User: This site combines exposed, oily helices with a strand edge and scattered charges, so a binder has to cover nonpolar surface while satisfying polar groups. The target is a coenzyme Q-binding protein COQ10 START domain-containing protein from Chloroflexota.

Target sequence: MIDSTLTIHVDAPPERVFALVADVEQWPRHLPHYRWVRRLRAEGARRTLEMAAWRGLPGLRGRGYPVRWTAVVEPDPAAKVLRFTHIGGPTTGMAVEWRISADGHGAWVTLRHRFRARLPLLAPLYEWVVEHMFIEHIAGRTLRAFKRLAEAAGAEGGP

Starting minibinder, 90 residues: QSEEDESEEDVAKDFLKAVFKDSGKKRTYTVDDDGFPSIDDYFSKASSGGSSETKEKYRKLAYILFFIFMPIFNDDDDDDDFEILLELLQ

Model: All structures and outcomes here are computed predictions, untested by experiment. Each trial makes substitutions in the best binder so far, the parent sequence, and is compared with it.

User: Is Y63E predicted to undermine what the parent sequence already does well?

Model: Yes, it undermines it. Tyr63, in the binder's third helix, rests against target Leu57 and Met133, which glutamate only grazes. Binder Phe69 also loses target Leu122. In this parent sequence, the reduced nonpolar cover may be the cost.

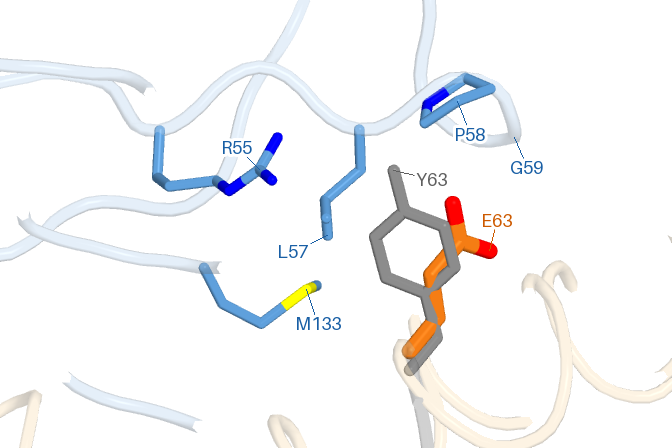
Y63E near target Leu57 and Met133, with the old side chain gray, the new one orange and target residues blue. Here and below, any dashes link polar atoms that lie close in one sampled model; the description keeps to bonds found in a majority of the models.

User: Assume Y29K/Y42F is introduced. Is binding predicted to drop?

Model: No, it is predicted to stay about level, so the pair is not kept. Binder Lys29 preserves the backbone pairing with target Thr5 and Thr7 and adds a salt bridge to target Glu136. In the binder's second helix, Phe42 still meets target Trp128, but loses tyrosine's hydrogen bond to it and the contact with target His132. These changes may offset each other.

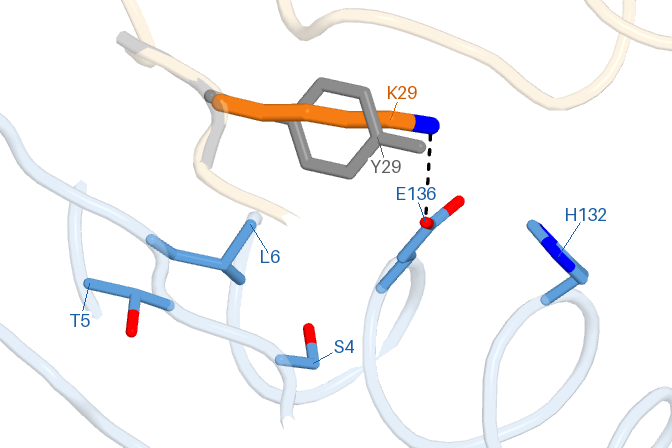
Y29K beside target Thr5, His132 and Glu136.

User: Say whether L65Q raises predicted binding.

Model: It doesn't; it lowers it. Leu65, in the binder's third helix, nestles against target Leu125 and Val129, while glutamine hardly reaches them. A polar amide probably suits this hydrocarbon patch poorly.

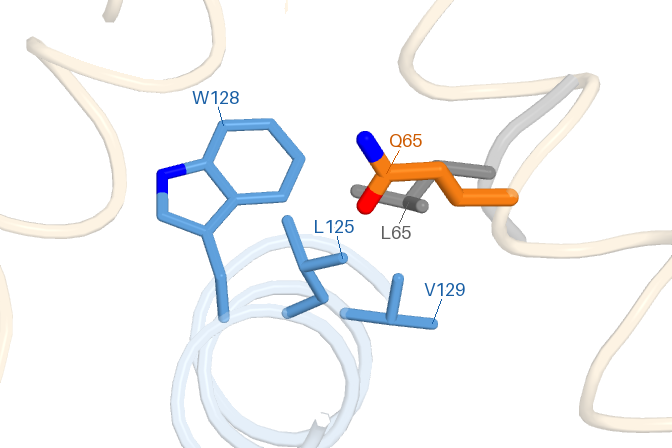
L65Q facing target Leu125, Trp128 and Val129.

User: Would K26N/D32E/Y42V/F67L be a gain or a loss for modelled binding?

Model: A loss. In the binder's loops, Asn26 retains target Asp3, and Glu32 gives up a marginal contact with target Arg144. Binder Val42 still touches target Trp128 and His132 but lacks the hydrogen bond, and Leu67 loses the phenylalanine's contact with target Tyr65. Removing the aromatic rings may matter, but no substitution is isolated.

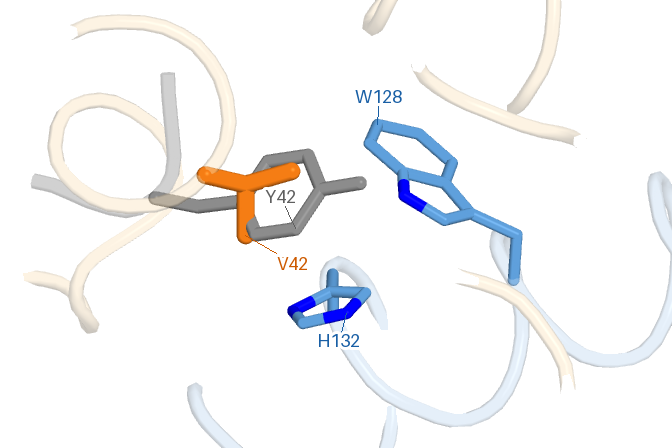
Y42V beside target Trp128 and His132.

User: Is the V19K/D22A/I39A/I84L variant expected to bind less well than the parent sequence?

Model: Yes, far less well. In the parent sequence, Val19, Asp22 and Ile39 surround target Trp128, Asp22 hydrogen-bonds to target His132, and Ile84 skims target Leu57. The variant cannot be placed reliably, so its contacts are unknown. Adding charge and trimming side chains around the tryptophan plausibly disrupts that cluster.

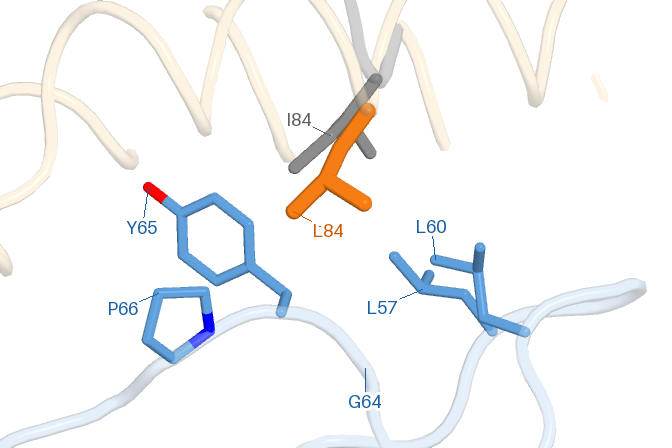
I84L with target Leu57, Leu60 and Tyr65.

User: Does F20V/Y63E weaken or strengthen the predicted association?

Model: It weakens it. Phe20, in the binder's first helix, covers target Pro124 and Leu125, whereas the smaller valine just brushes Leu125. Binder Glu63 scarcely meets target Met133, and binder Phe66 loses target Val129. Since Y63E alone already hurts this parent sequence, the share due to F20V is unclear.

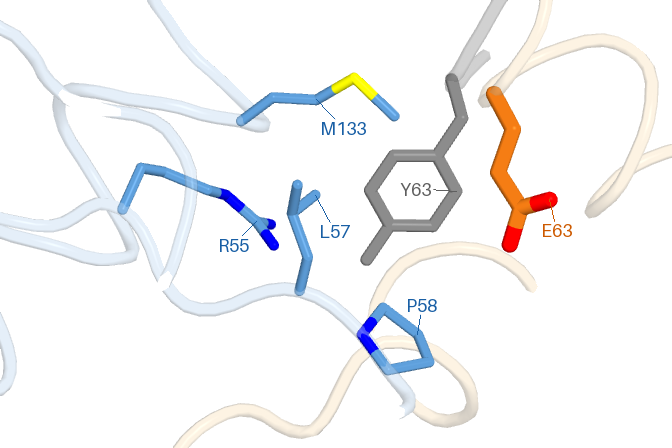
Y63E with target Arg55, Leu57, Pro58 and Met133.

User: Does N74Q undermine the parent sequence's predicted binding?

Model: No, it keeps pace, though it is not adopted. Asn74, in a binder loop, lies at the fringe of target Tyr65 and Pro66, and glutamine makes no lasting contact. There seems to be little to lose here.

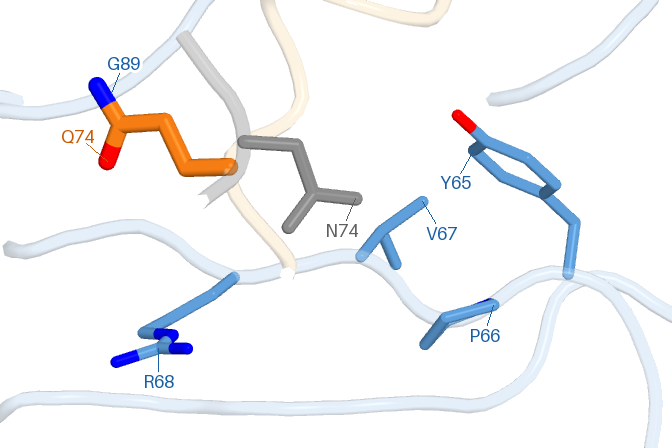
N74Q near target Tyr65 and Pro66.

User: Assume R27V/Y42I/Y63F/D81E is introduced. Is binding predicted to drop?

Model: Yes, it is predicted to drop sharply. Arg27, on the binder's strand, pairs through its backbone with target Asp3 and Thr5 and forms a salt bridge with target Glu131. Binder Tyr42, Tyr63 and Asp81 meet target Trp128, Met133 and Tyr65, respectively. Valine cannot make that salt bridge, nor isoleucine the hydrogen bond of Tyr42, but the variant yields no trustworthy arrangement, so the cause stays uncertain.

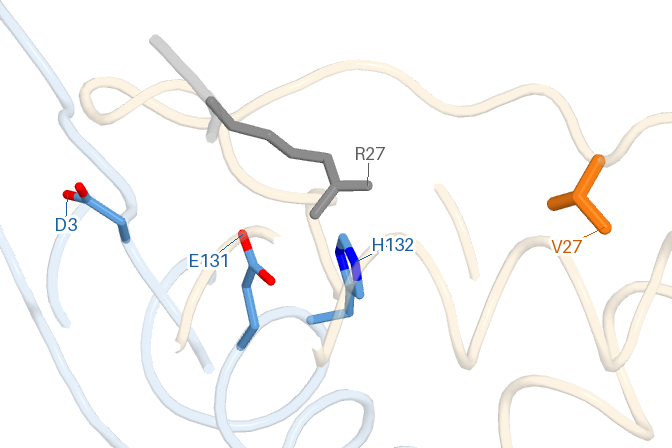
R27V, laid onto the parent sequence's pose, near target Asp3, Glu131 and His132.

User: Say whether R27H/Y42F raises computed binding.

Model: It does, and this becomes the parent sequence. Binder His27 keeps the strand pairing and replaces the salt bridge to target Glu131 with a hydrogen bond. Binder Phe42 stays against target Trp128 without bonding to it. Binder Ile39 shifts from target Trp128 to His132, and binder Phe36 gains target Glu136 and His137. The more compact side chains may let their neighbours settle against the target helix, though neither substitution is tested alone.

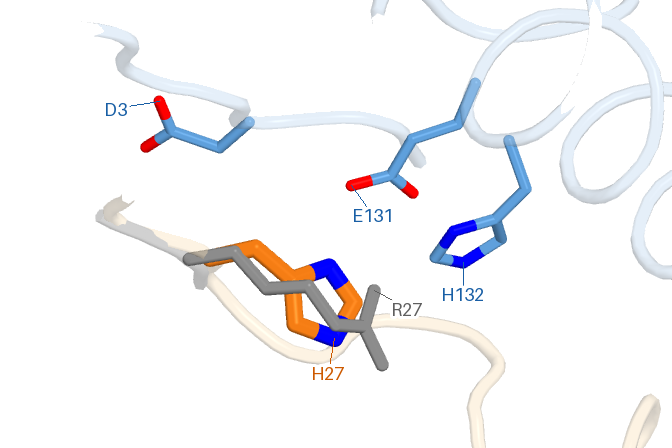
R27H beside target Asp3, Glu131 and His132.

User: Would F67I be a predicted gain or loss?

Model: Neither one, so Phe67 stays in the binder's third helix. Its ring touches target Tyr65, while isoleucine finds no stable partner, which suggests that this contact is dispensable.

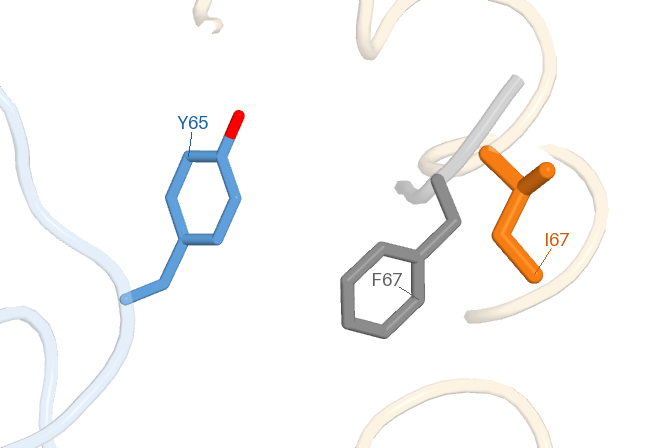
F67I near target Tyr65.

User: Is the K60R variant expected to bind less well than the parent sequence?

Model: No, about as well, and Lys60 stays. Neither side chain at this position in the binder's third helix engages the target consistently, and the positive charge is conserved.

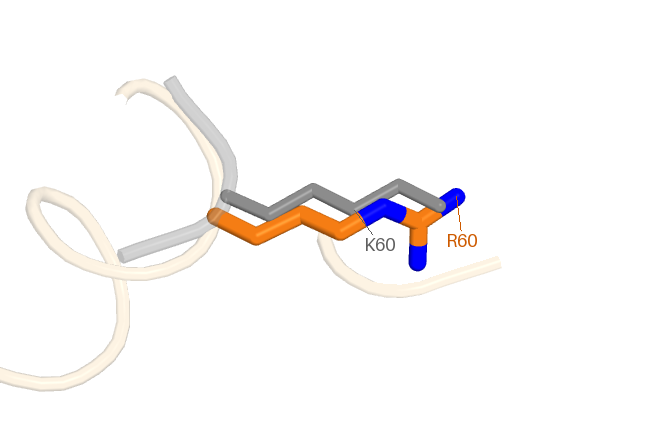
K60R, with no target residue close enough to draw.

User: Does F36M weaken or strengthen the modelled association?

Model: It does neither, and is not kept. In this binder loop, methionine retains target Gly140, Arg141 and Arg144 but gives up Glu136 and His137. A flexible nonpolar chain apparently serves about as well as the ring.

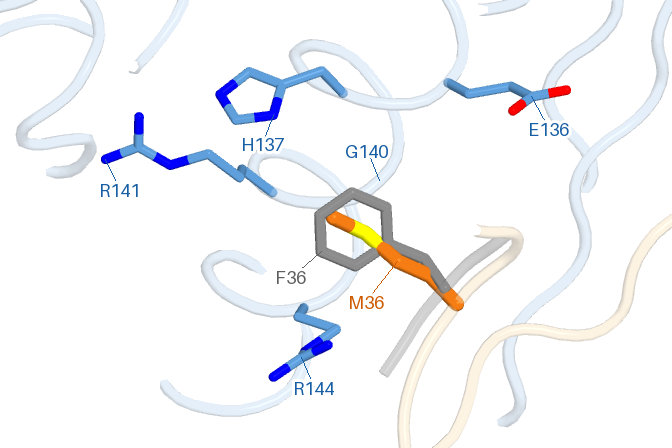
F36M with target Glu136, His137, Gly140, Arg141 and Arg144.

User: Is Y63E predicted to undermine what the current parent sequence does well?

Model: No, it builds on it and is carried forward. Binder Tyr63 here hydrogen-bonds to target Arg55 and lies against Leu57, Pro58 and Met133, while glutamate only grazes Met133. Those losses do not explain the gain, but distant changes might: binder Gly24 forms a backbone bond with target Met1, Val31 reaches target Leu143, and Ser38 hydrogen-bonds to target His132. The same substitution hurts the starting design, so its effect appears to depend on R27H/Y42F.

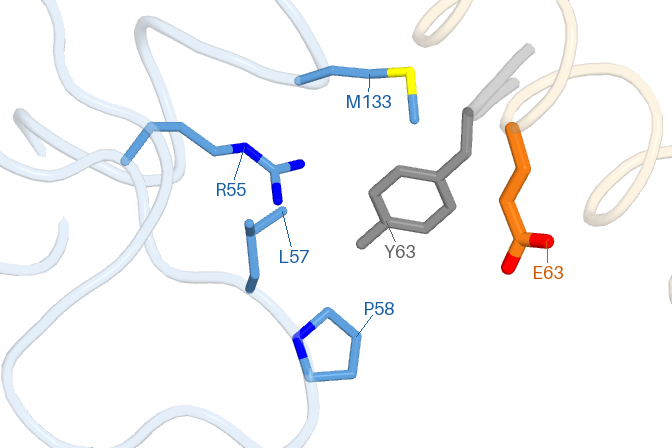
Y63E near target Arg55, Leu57, Pro58 and Met133.

User: Assume Y29K is now introduced alone. Is binding predicted to drop?

Model: Yes, it is predicted to drop steeply. Binder Lys29 again keeps the strand pairing and forms a salt bridge with target Glu136. However, binder Ser38 loses its hydrogen bond to target His132 and its backbone bond to Glu136, and binder Val31 trades target Leu143 for Arg144. Lysine may disturb a polar network particular to this parent sequence, which would fit its being tolerated earlier alongside Y42F.

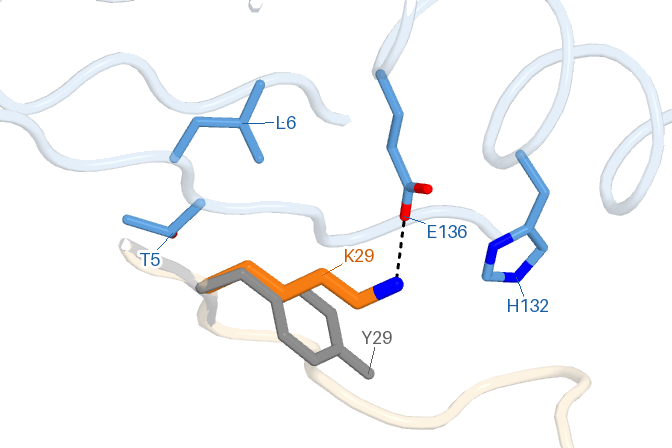
Y29K with target Thr5, Leu6, His132 and Glu136.

User: Say whether F36D/S38M/I72A/I84F raises predicted binding.

Model: It does, and all four are carried forward. Met38, in the binder's second helix, exchanges serine's side-chain hydrogen bonds for packing along target Glu131, His132 and Glu136, keeping the backbone bond to Glu136. Phe84, in its fourth helix, reaches target Leu60, where isoleucine has no regular partner.

Meanwhile, binder Ala72 largely withdraws from target Pro90 and Tyr126, and binder Asp36 loses target His137 and puts a negative charge near target Glu136. The new packing may outweigh these apparent costs, but no single substitution can be credited.

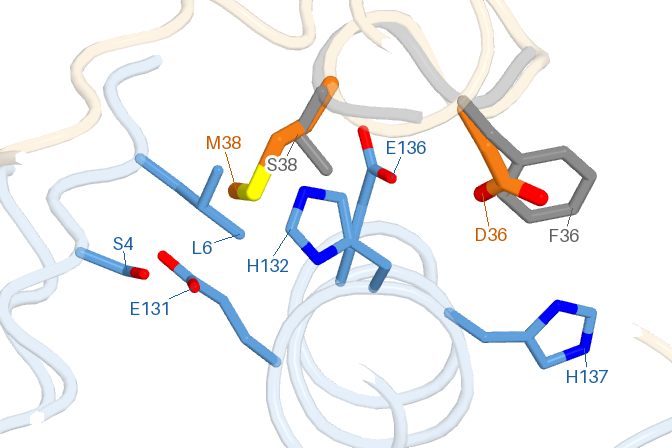
S38M and F36D near target Glu131, His132, Glu136 and His137.

User: Which design is best overall?

Model: The one carrying R27H/F36D/S38M/Y42F/Y63E/I72A/I84F. It is predicted to bind far better than the start, with a confidently modelled interface.

Final sequence: QSEEDESEEDVAKDFLKAVFKDSGKKHTYTVDDDGDPMIDDFFSKASSGGSSETKEKYRKLAEILFFIFMPAFNDDDDDDDFEFLLELLQ

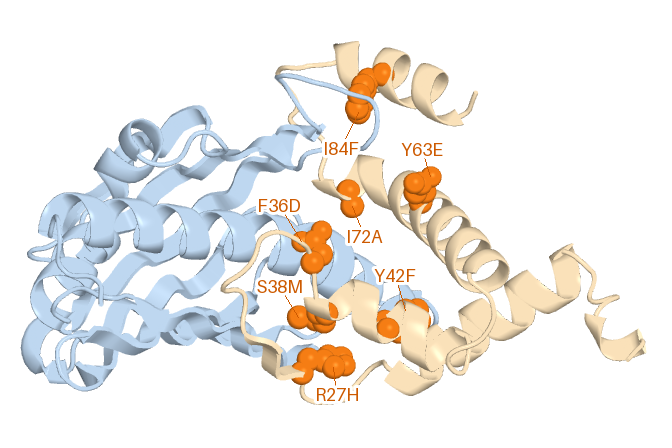
The whole final complex, with the target pale blue, the binder pale orange and side chains that differ from the start as orange spheres.

User: What does this target want from a binder?

Model: The predictions favor backbone pairing from binder His27, Tyr29 and Val31 to the target strand at Asp3, Thr5 and Thr7. They also favor nonpolar cover around target Leu125, Trp128 and Val129, supplied by binder Phe15, Val19, Phe20, Ile39, Phe42, Leu65 and Phe69. Binder Phe66, Phe73 and Phe84 extend that cover to target Met133, Tyr65 and Leu60.

Near target Glu131, His132 and Glu136, the favored design offers hydrogen bonds from Asp22 and His27 and a long nonpolar chain from Met38. Binder positions 36, 60, 67 and 74 tolerate the single substitutions tried.

The predictions argue against a polar residue at binder position 65, stripping the cluster around target Trp128, and lysine at binder position 29 in the later design, despite its salt bridge. Glutamate at binder position 63 is favored only with R27H/Y42F in place, so a substitution is worth judging afresh when the parent sequence changes.